The only tryptophan in the DbpA RNA binding domain-containing protein sequence shown here, from an unclassified Oleiphilus, sits on a strand at the site this nanobody was modelled against. Binding was never measured, and every structure and outcome below is a computed prediction.

Target sequence: AKGDYPQADWVSIEVSGGKRDKVRPGDLLGALTAKGGLDGSDVGKIRIVPNASFVAVKADLARKALNMLNEGNIKGRKFRARKLK

Starting nanobody: QVQLVESGGGLVQTGGSLRLSCAASGRTDGIFFMGWFRQAPGKEREFVSSIDLFRGSTFYANSVKGRFTISRDNAKNTVYLQMNSLKAEDTAVYYCAARENYAGGLRSVSNADYWGQGTQVTVSS

The predicted pose of the binder on its target:
């Protein structure tokens, strides 16, 4: 059962761009895993809604993920990222 | 919501080849992995092969390495499994699977988020 898997702590990061901004899951994965960034194993599920996006990352890498998303460009634009709880 | 439809199954002699296809439709832009699992009667569903749709890496169960090849056609959201040098032990229902979560890949039944309905492959001597 899935409940027996050792659970890594995950946090959700909100990005201020979504479907209306043409943001896609691959764009967020690419931004997070750019040189010096996270490994793919540190990136979980991505959800895109009209005005925002959400990406799960390992909790101990949340600050690094925020830096990658806030410092980088997505679709040639800058979006703001913030940690949720 | 993602729908997966397999095709290409059938009856083939030992040593023969088949090519399976899996077409994905619906909200497919969140799918990071697609792959194949199989289940023989009375046995657990087992991993066969998968592909990372963003990085292109491919993965195979040891029992099929060198004989099976997974590939994709991104323009049509379709993955293929070329099965060569088929053996009686390859007889099974083959299922296409897809995964939305990037971490963990697609190498276990528990990591699959979506399943096709399956296509029968029968290898006879």

Numbering is sequential along each chain and follows no antibody scheme. At the start, the binder's CDR3 lay along the target's Gly40 to Lys45, with Ala103 against the target's Trp10. The binder's Phe32 (CDR1), Phe54 (CDR2) and Tyr102 (CDR3) gathered around Leu29 on a target helix. Each round mutated the best design so far, called the template.

Round 1 tried Tyr102His in CDR3, and the modelled interaction got weaker. The tyrosine had rested against the target's Leu29 and Gly40. With histidine, the binder could not be placed reliably, so it is only an inference that the smaller, more polar ring covered this patch less well.

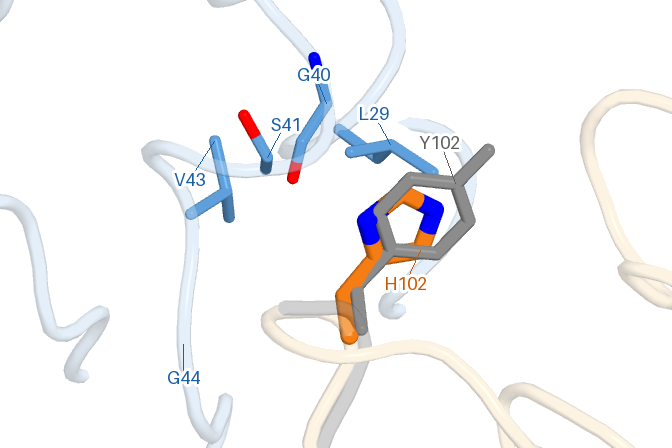
Tyr102His, with the old side chain in gray, the new one in orange, and target residues including Leu29 and Gly40 in blue. Throughout, dashed lines are the polar contacts of just the one model drawn; the text goes by what most predictions agree on, which may be fewer bonds.

Asp29Ser, in round 2, was inferior by the score. This CDR1 aspartate had only grazed the target's Pro25, yet the serine variant had no dependable docked position. So slight a contact does not explain the loss.

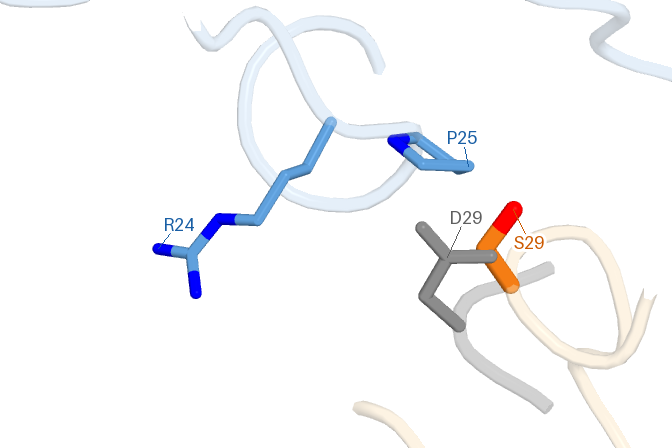
Asp29Ser beside the target's Arg24 and Pro25.

In round 3, Phe32Leu in CDR1 left the score about level. Leucine kept the contacts with the target's Pro25 and Ile46 but no longer reached its Leu29. Meanwhile, the binder's Tyr102 gained packing against the target's Val43 and a backbone hydrogen bond to its Gly44, which may have offset that loss. The mutation was not kept.

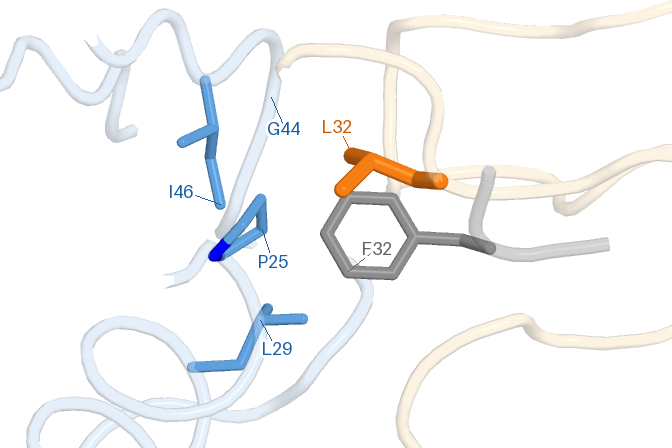
Phe32Leu among the target's Pro25, Leu29, Gly44 and Ile46.

Round 4 brought Arg27Tyr, which made no appreciable difference. The CDR1 arginine had sat near the target's Lys19, another positive charge, whereas tyrosine brushed the target's Ile48. Removing the possible repulsion brought no evident benefit, and the starting design remained the template.

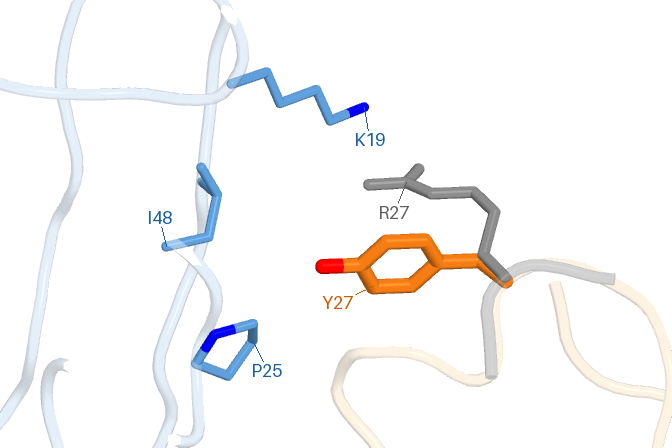
Arg27Tyr with the target's Lys19, Pro25 and Ile48.

With Phe54Pro in round 5, the modelled interaction got stronger. The CDR2 phenylalanine had lain against Gly26 and Leu29 on the target helix, and proline retained only Leu29. Elsewhere, the binder's Asp29 gained a salt bridge to the target's Lys19, and its Tyr102 a backbone hydrogen bond to the target's Gly44. A compact, rigid residue may have let the neighboring loops settle more favorably. This variant became the template.

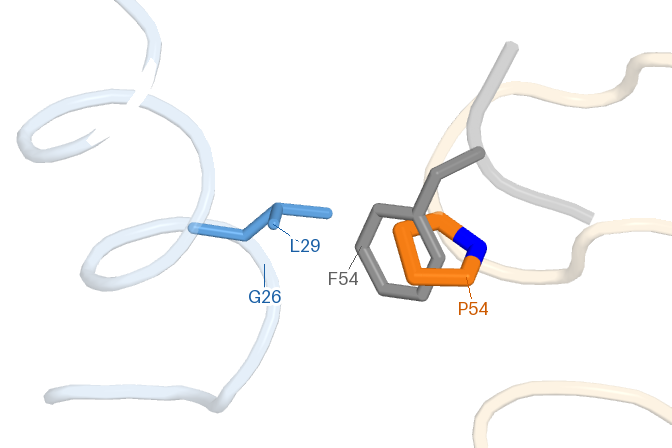
Phe54Pro next to the target's Gly26 and Leu29.

Round 6 tested Arg55Phe in CDR2, which was inferior to the new template by the score. Arginine had hydrogen-bonded to the target's Thr33, while phenylalanine leaned on the target's Leu29 instead. Extra nonpolar contact apparently did not repay the loss of a polar partner for the threonine.

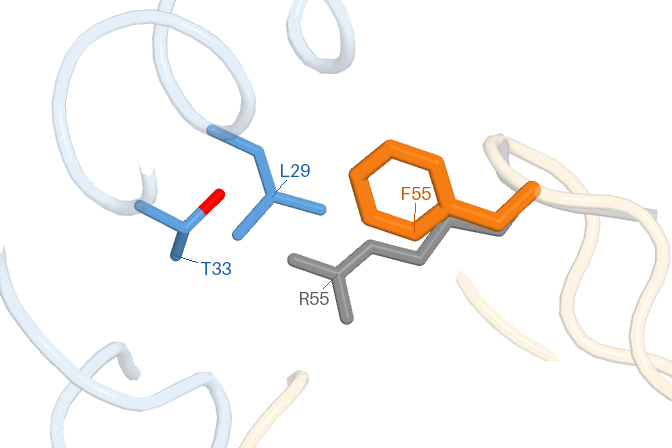
Arg55Phe with the target's Leu29 and Thr33.

Phe32Tyr followed in round 7 and made the modelled interaction much weaker. Phenylalanine had nestled against the target's Pro25 and Ile46, but no trustworthy complex emerged with tyrosine. Since leucine had been tolerated here, the likely difficulty was fitting an added hydroxyl into a nonpolar spot.

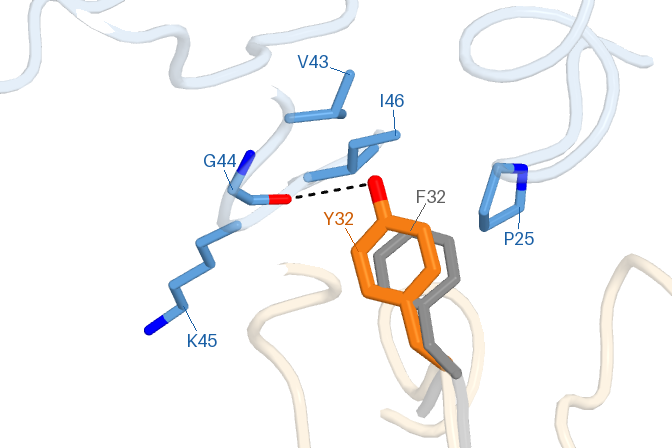
Phe32Tyr near the target's Pro25 and Val43 through Ile46.

Round 8 applied Tyr102His to the Pro54 template, and the result was inferior by the score. Histidine still met the target's Leu29 and Gly40, and it hydrogen-bonded to the Gly40 backbone. However, it lacked the tyrosine's packing with the target's Val43 and backbone bond to Gly44. The binder's Ala103 also left the target's Ser41, while its Arg55 picked up the target's Leu29. The larger ring may help hold CDR3 against the target strand.

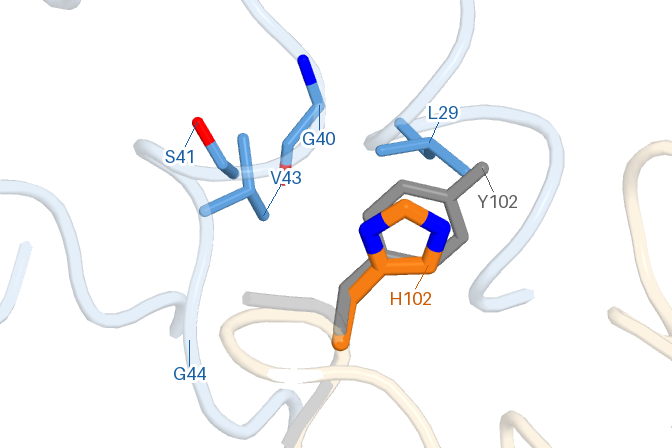
Tyr102His alongside the target's Leu29, Gly40, Ser41, Val43 and Gly44.

In round 9, Phe32Leu + Glu100Asp made the modelled interaction much stronger. In CDR1, Leu32 held on to the target's Ile46 and gave up its Pro25, which the binder's Pro54 now touched. In CDR3, Asp100 preserved the salt bridge to the target's Lys45 without the glutamate's packing. The binder's Asp29 lost its bridge to the target's Lys19. The shorter side chains may have allowed a closer fit, but the contacts do not account for so large a gain. Leucine alone had been neutral on a different template and aspartate was never tried alone, so neither can take the credit. Both were carried forward.

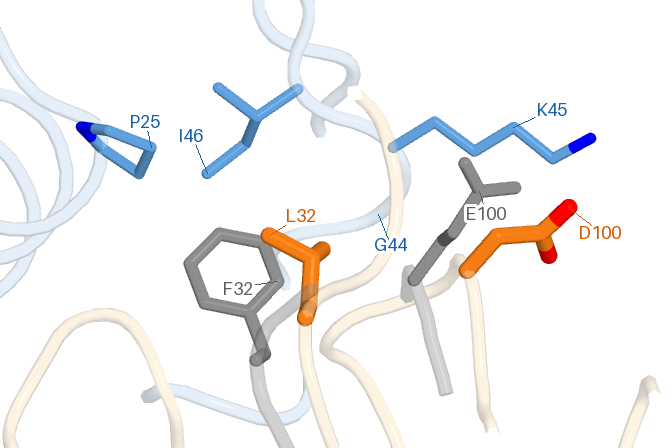
Phe32Leu + Glu100Asp with the target's Pro25, Gly44, Lys45 and Ile46.

Asn101Phe, the mutation of round 10, was superior by the score. The CDR3 asparagine had touched only the target's Gly44, whereas phenylalanine also reached its Tyr5, Trp10 and Lys45. Those aromatic rings and the lysine's hydrocarbon stem plausibly make a good seat for a phenyl group. The binder's Ser108, Ser110 and Asn111 gained hydrogen bonds to the target's Asp4, the last to its backbone, although Ala103 lost contact with the target's Trp10. The template now included Phe101.

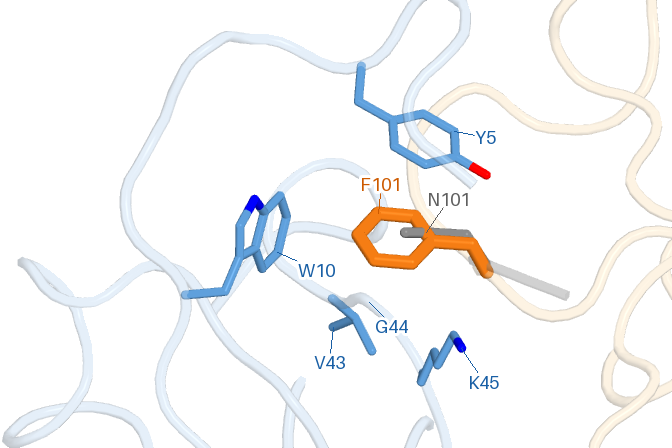
Asn101Phe among the target's Tyr5, Trp10, Val43, Gly44 and Lys45.

Round 11 combined Phe101Leu + Ala103Pro in CDR3, and the modelled interaction became far weaker. The variant could not be docked with any certainty. Leucine removed the ring that had met the target's Tyr5 and Trp10. Alanine had touched the target's Ser41 and paired backbones with its Val43, a pairing that proline, with no amide hydrogen, could disrupt. Either mutation, or both, may have been responsible.

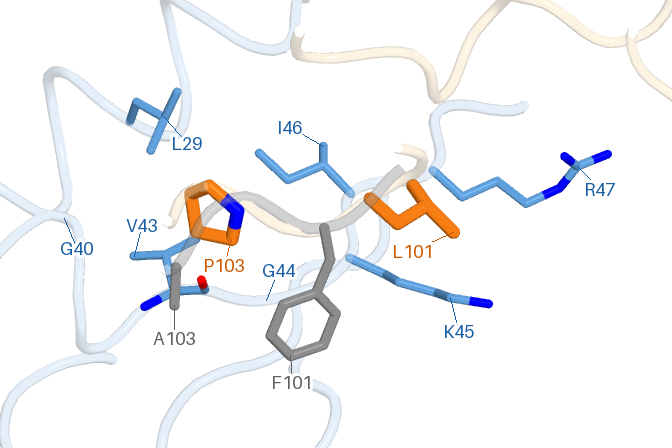
Phe101Leu + Ala103Pro laid onto the template's pose, with target residues including Val43, Gly44 and Lys45.

Asp29Gly + Tyr102Phe, in round 12, was far inferior by the score. In this template the binder's Asp29 formed a salt bridge with the target's Arg47, and glycine made no lasting contact. The binder's Arg27 also ceased to sit near that arginine. Phe102 reproduced the tyrosine's contacts, including the backbone bond to the target's Gly44. The visible changes suggest lost charge pairing or a looser CDR1, but a cost from removing the tyrosine hydroxyl cannot be excluded.

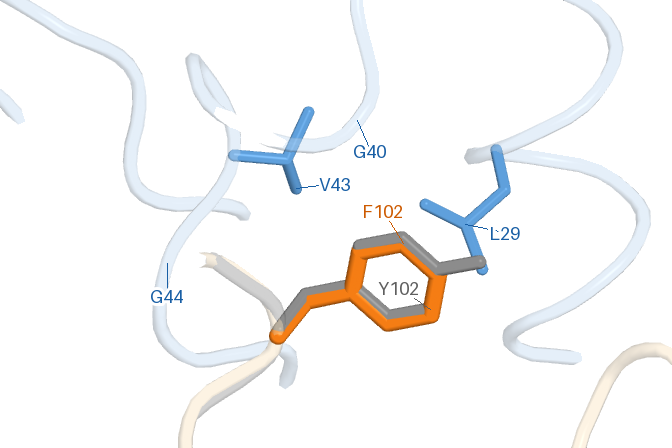
Tyr102Phe with the target's Leu29, Gly40, Val43 and Gly44.

For round 13, Asp100Ser + Phe101Val gave a weaker modelled interaction. Serine only skimmed the target's Gly44 and Lys45, with no charge to pair with the lysine. Valine stayed against those same residues but fell short of the target's Tyr5 and Trp10. The binder also lost the Asp29 bridge to the target's Arg47 and the Ser108 and Ser110 bonds to its Asp4. Charge and aromatic packing disappeared together, so their shares are unknown.

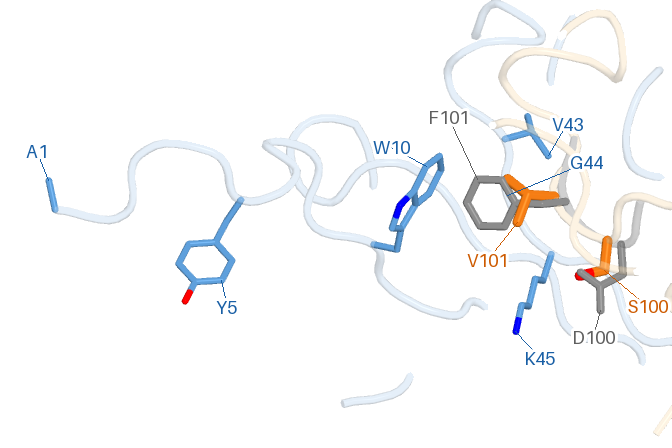
Asp100Ser + Phe101Val with target residues including Tyr5, Trp10, Gly44 and Lys45.

Round 14 made Ser108Thr in CDR3, and the score was essentially unchanged. The serine's hydrogen bond to the target's Asp4 gave way to a glancing contact, and the binder's Asp29 lost its bridge to the target's Arg47. Neither interaction seemed essential, which cautions against blaming round 12 on that bridge alone. Serine stayed in the template.

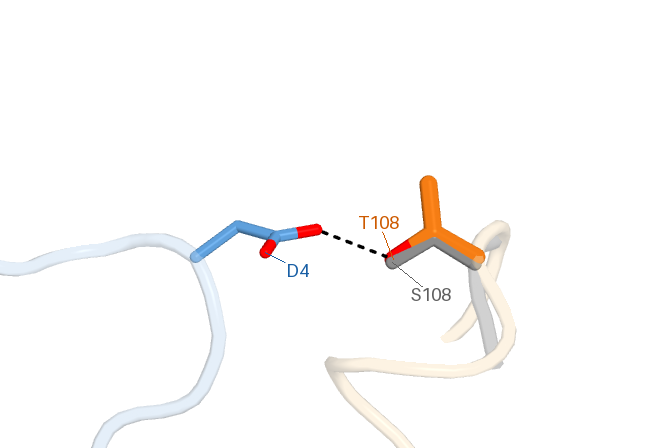
Ser108Thr beside the target's Asp4.

Ile31Thr in round 15 came out on a par with the template. Neither residue at this CDR1 position engaged the target consistently. The binder's Asp100 lost its bridge to the target's Lys45, Ser110 its bond to the target's Asp4, and Asp113 its contact with the target's Ala1, all without evident cost. Isoleucine was retained.

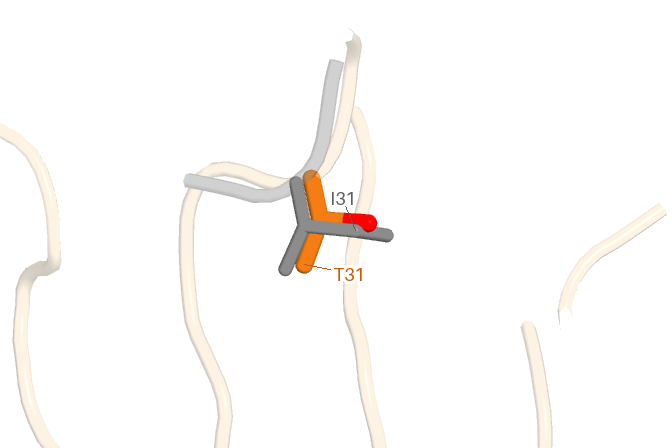
Ile31Thr, with no target residue close enough to be drawn.

After Arg99Tyr in round 16, the modelled interaction was much weaker. The CDR3 arginine had lain against the target's Tyr5, and the variant yielded no reliable binding arrangement. A rigid ring may not fit where the flexible, charged chain did, or arginine may support the loop's shape. The contacts do not settle which.

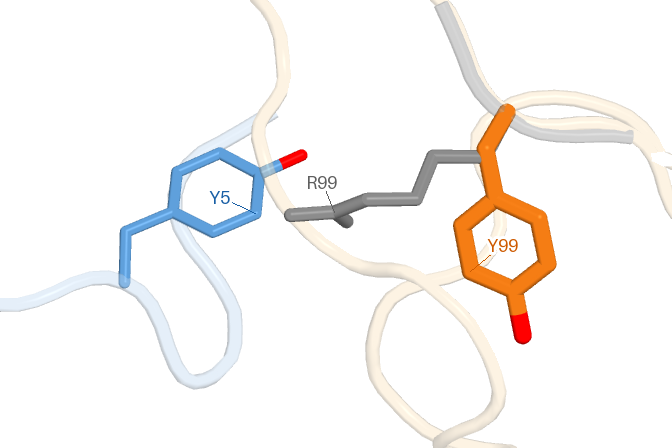
Arg99Tyr laid onto the template's pose, beside the target's Tyr5.

Round 17 introduced Arg27Asn, with little effect on the score. The CDR1 arginine had been close to the target's like-charged Arg47, while asparagine found no regular partner. The binder's Asp29 switched its salt bridge from the target's Arg47 to Lys19, and its Asp113 left the target's Ala1. As in round 4, relieving an apparent charge conflict did not help, and the template stood.

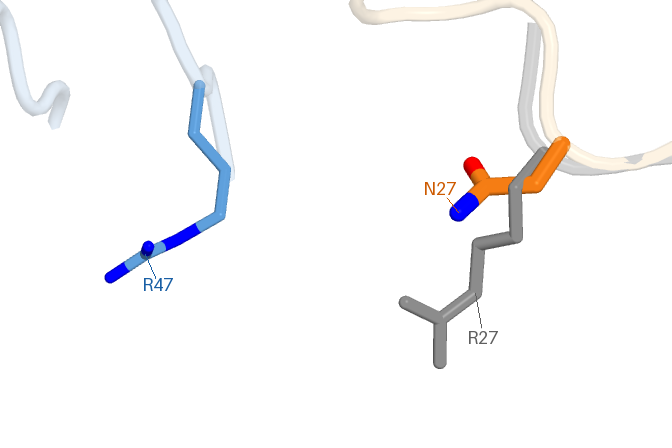
Arg27Asn near the target's Arg47.

In round 18, Ser108Lys left the modelled interaction about as strong as before. Lysine made no persistent contact in place of the serine's bond to the target's Asp4, and the binder's Ser110 and Asn111 let go of Asp4 too. In possible compensation, the binder's Arg99 bonded to the Asp4 backbone, Asp100 bonded to the target's Tyr5, and Phe101 reached the target's Pro6. This end of the target seemed able to accept alternative partners. Lysine was not adopted.

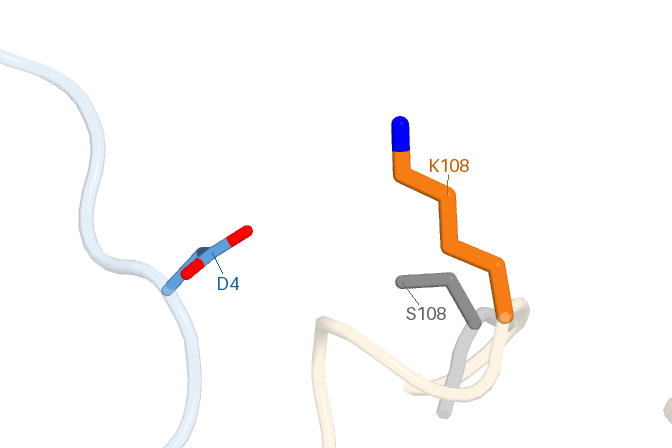
Ser108Lys with the target's Asp4.

Phe101Leu + Tyr102Ile, in round 19, proved far inferior by the score. These CDR3 rings had together spanned the target from Tyr5 and Trp10 to Leu29 and Gly40, and without them the binder's placement was uncertain. Hydrophobicity alone was apparently not enough, though the loss cannot be assigned to either position.

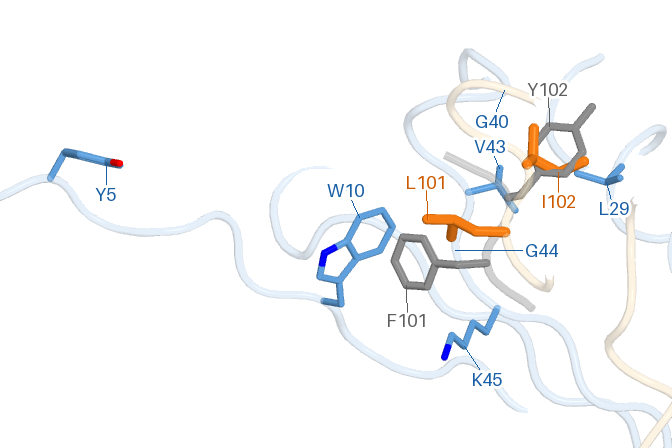
Phe101Leu + Tyr102Ile with target residues including Tyr5, Trp10, Leu29 and Gly40.

The best design overall was the template from round 10, carrying Phe32Leu + Phe54Pro + Glu100Asp + Asn101Phe. It was far superior to the start by the score, and its interface was predicted with confidence.

Final nanobody: QVQLVESGGGLVQTGGSLRLSCAASGRTDGILFMGWFRQAPGKEREFVSSIDLPRGSTFYANSVKGRFTISRDNAKNTVYLQMNSLKAEDTAVYYCAARDFYAGGLRSVSNADYWGQGTQVTVSS

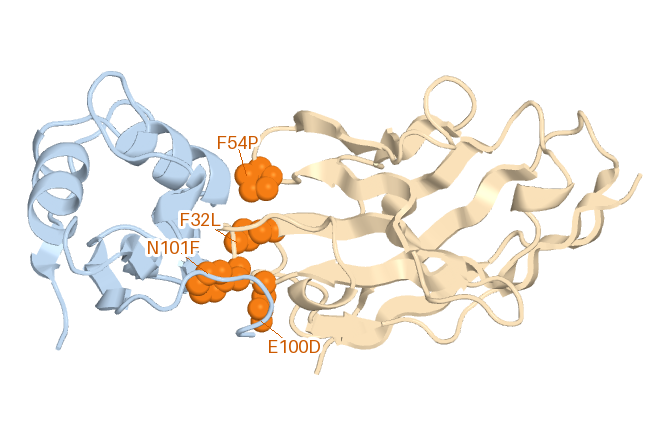
The whole final complex, with the target in pale blue, the binder in pale orange, and side chains that differ from the start as orange spheres.

For this target, the predictions favor a CDR3 that pairs its backbone with the target's Val43 and Gly44 and presents adjacent aromatic rings. Phenylalanine suited binder position 101, where it reached the target's Tyr5 and Trp10, and tyrosine suited 102, over the target's Leu29, Gly40 and Val43. The preferred flanking residues were arginine at 99, aspartate at 100 facing the target's Lys45, and alanine at 103, although the evidence for the last two came only from paired mutations.

In the other loops, the predictions favor a nonpolar residue at binder position 32 against the target's Ile46, a compact proline at 54 against its Pro25 and Leu29, and a hydrogen-bonding arginine at 55 for its Thr33. The binder's Asp29 is worth retaining, though the reason is unclear. Binder positions 27, 31 and 108 accepted the substitutions tried without benefit. The changes the predictions argue against are tyrosine at 32 or 99, phenylalanine at 55, histidine at 102, serine at 29, the pair Asp29Gly + Tyr102Phe, and combinations that trade the ring at 101 for a smaller aliphatic side chain.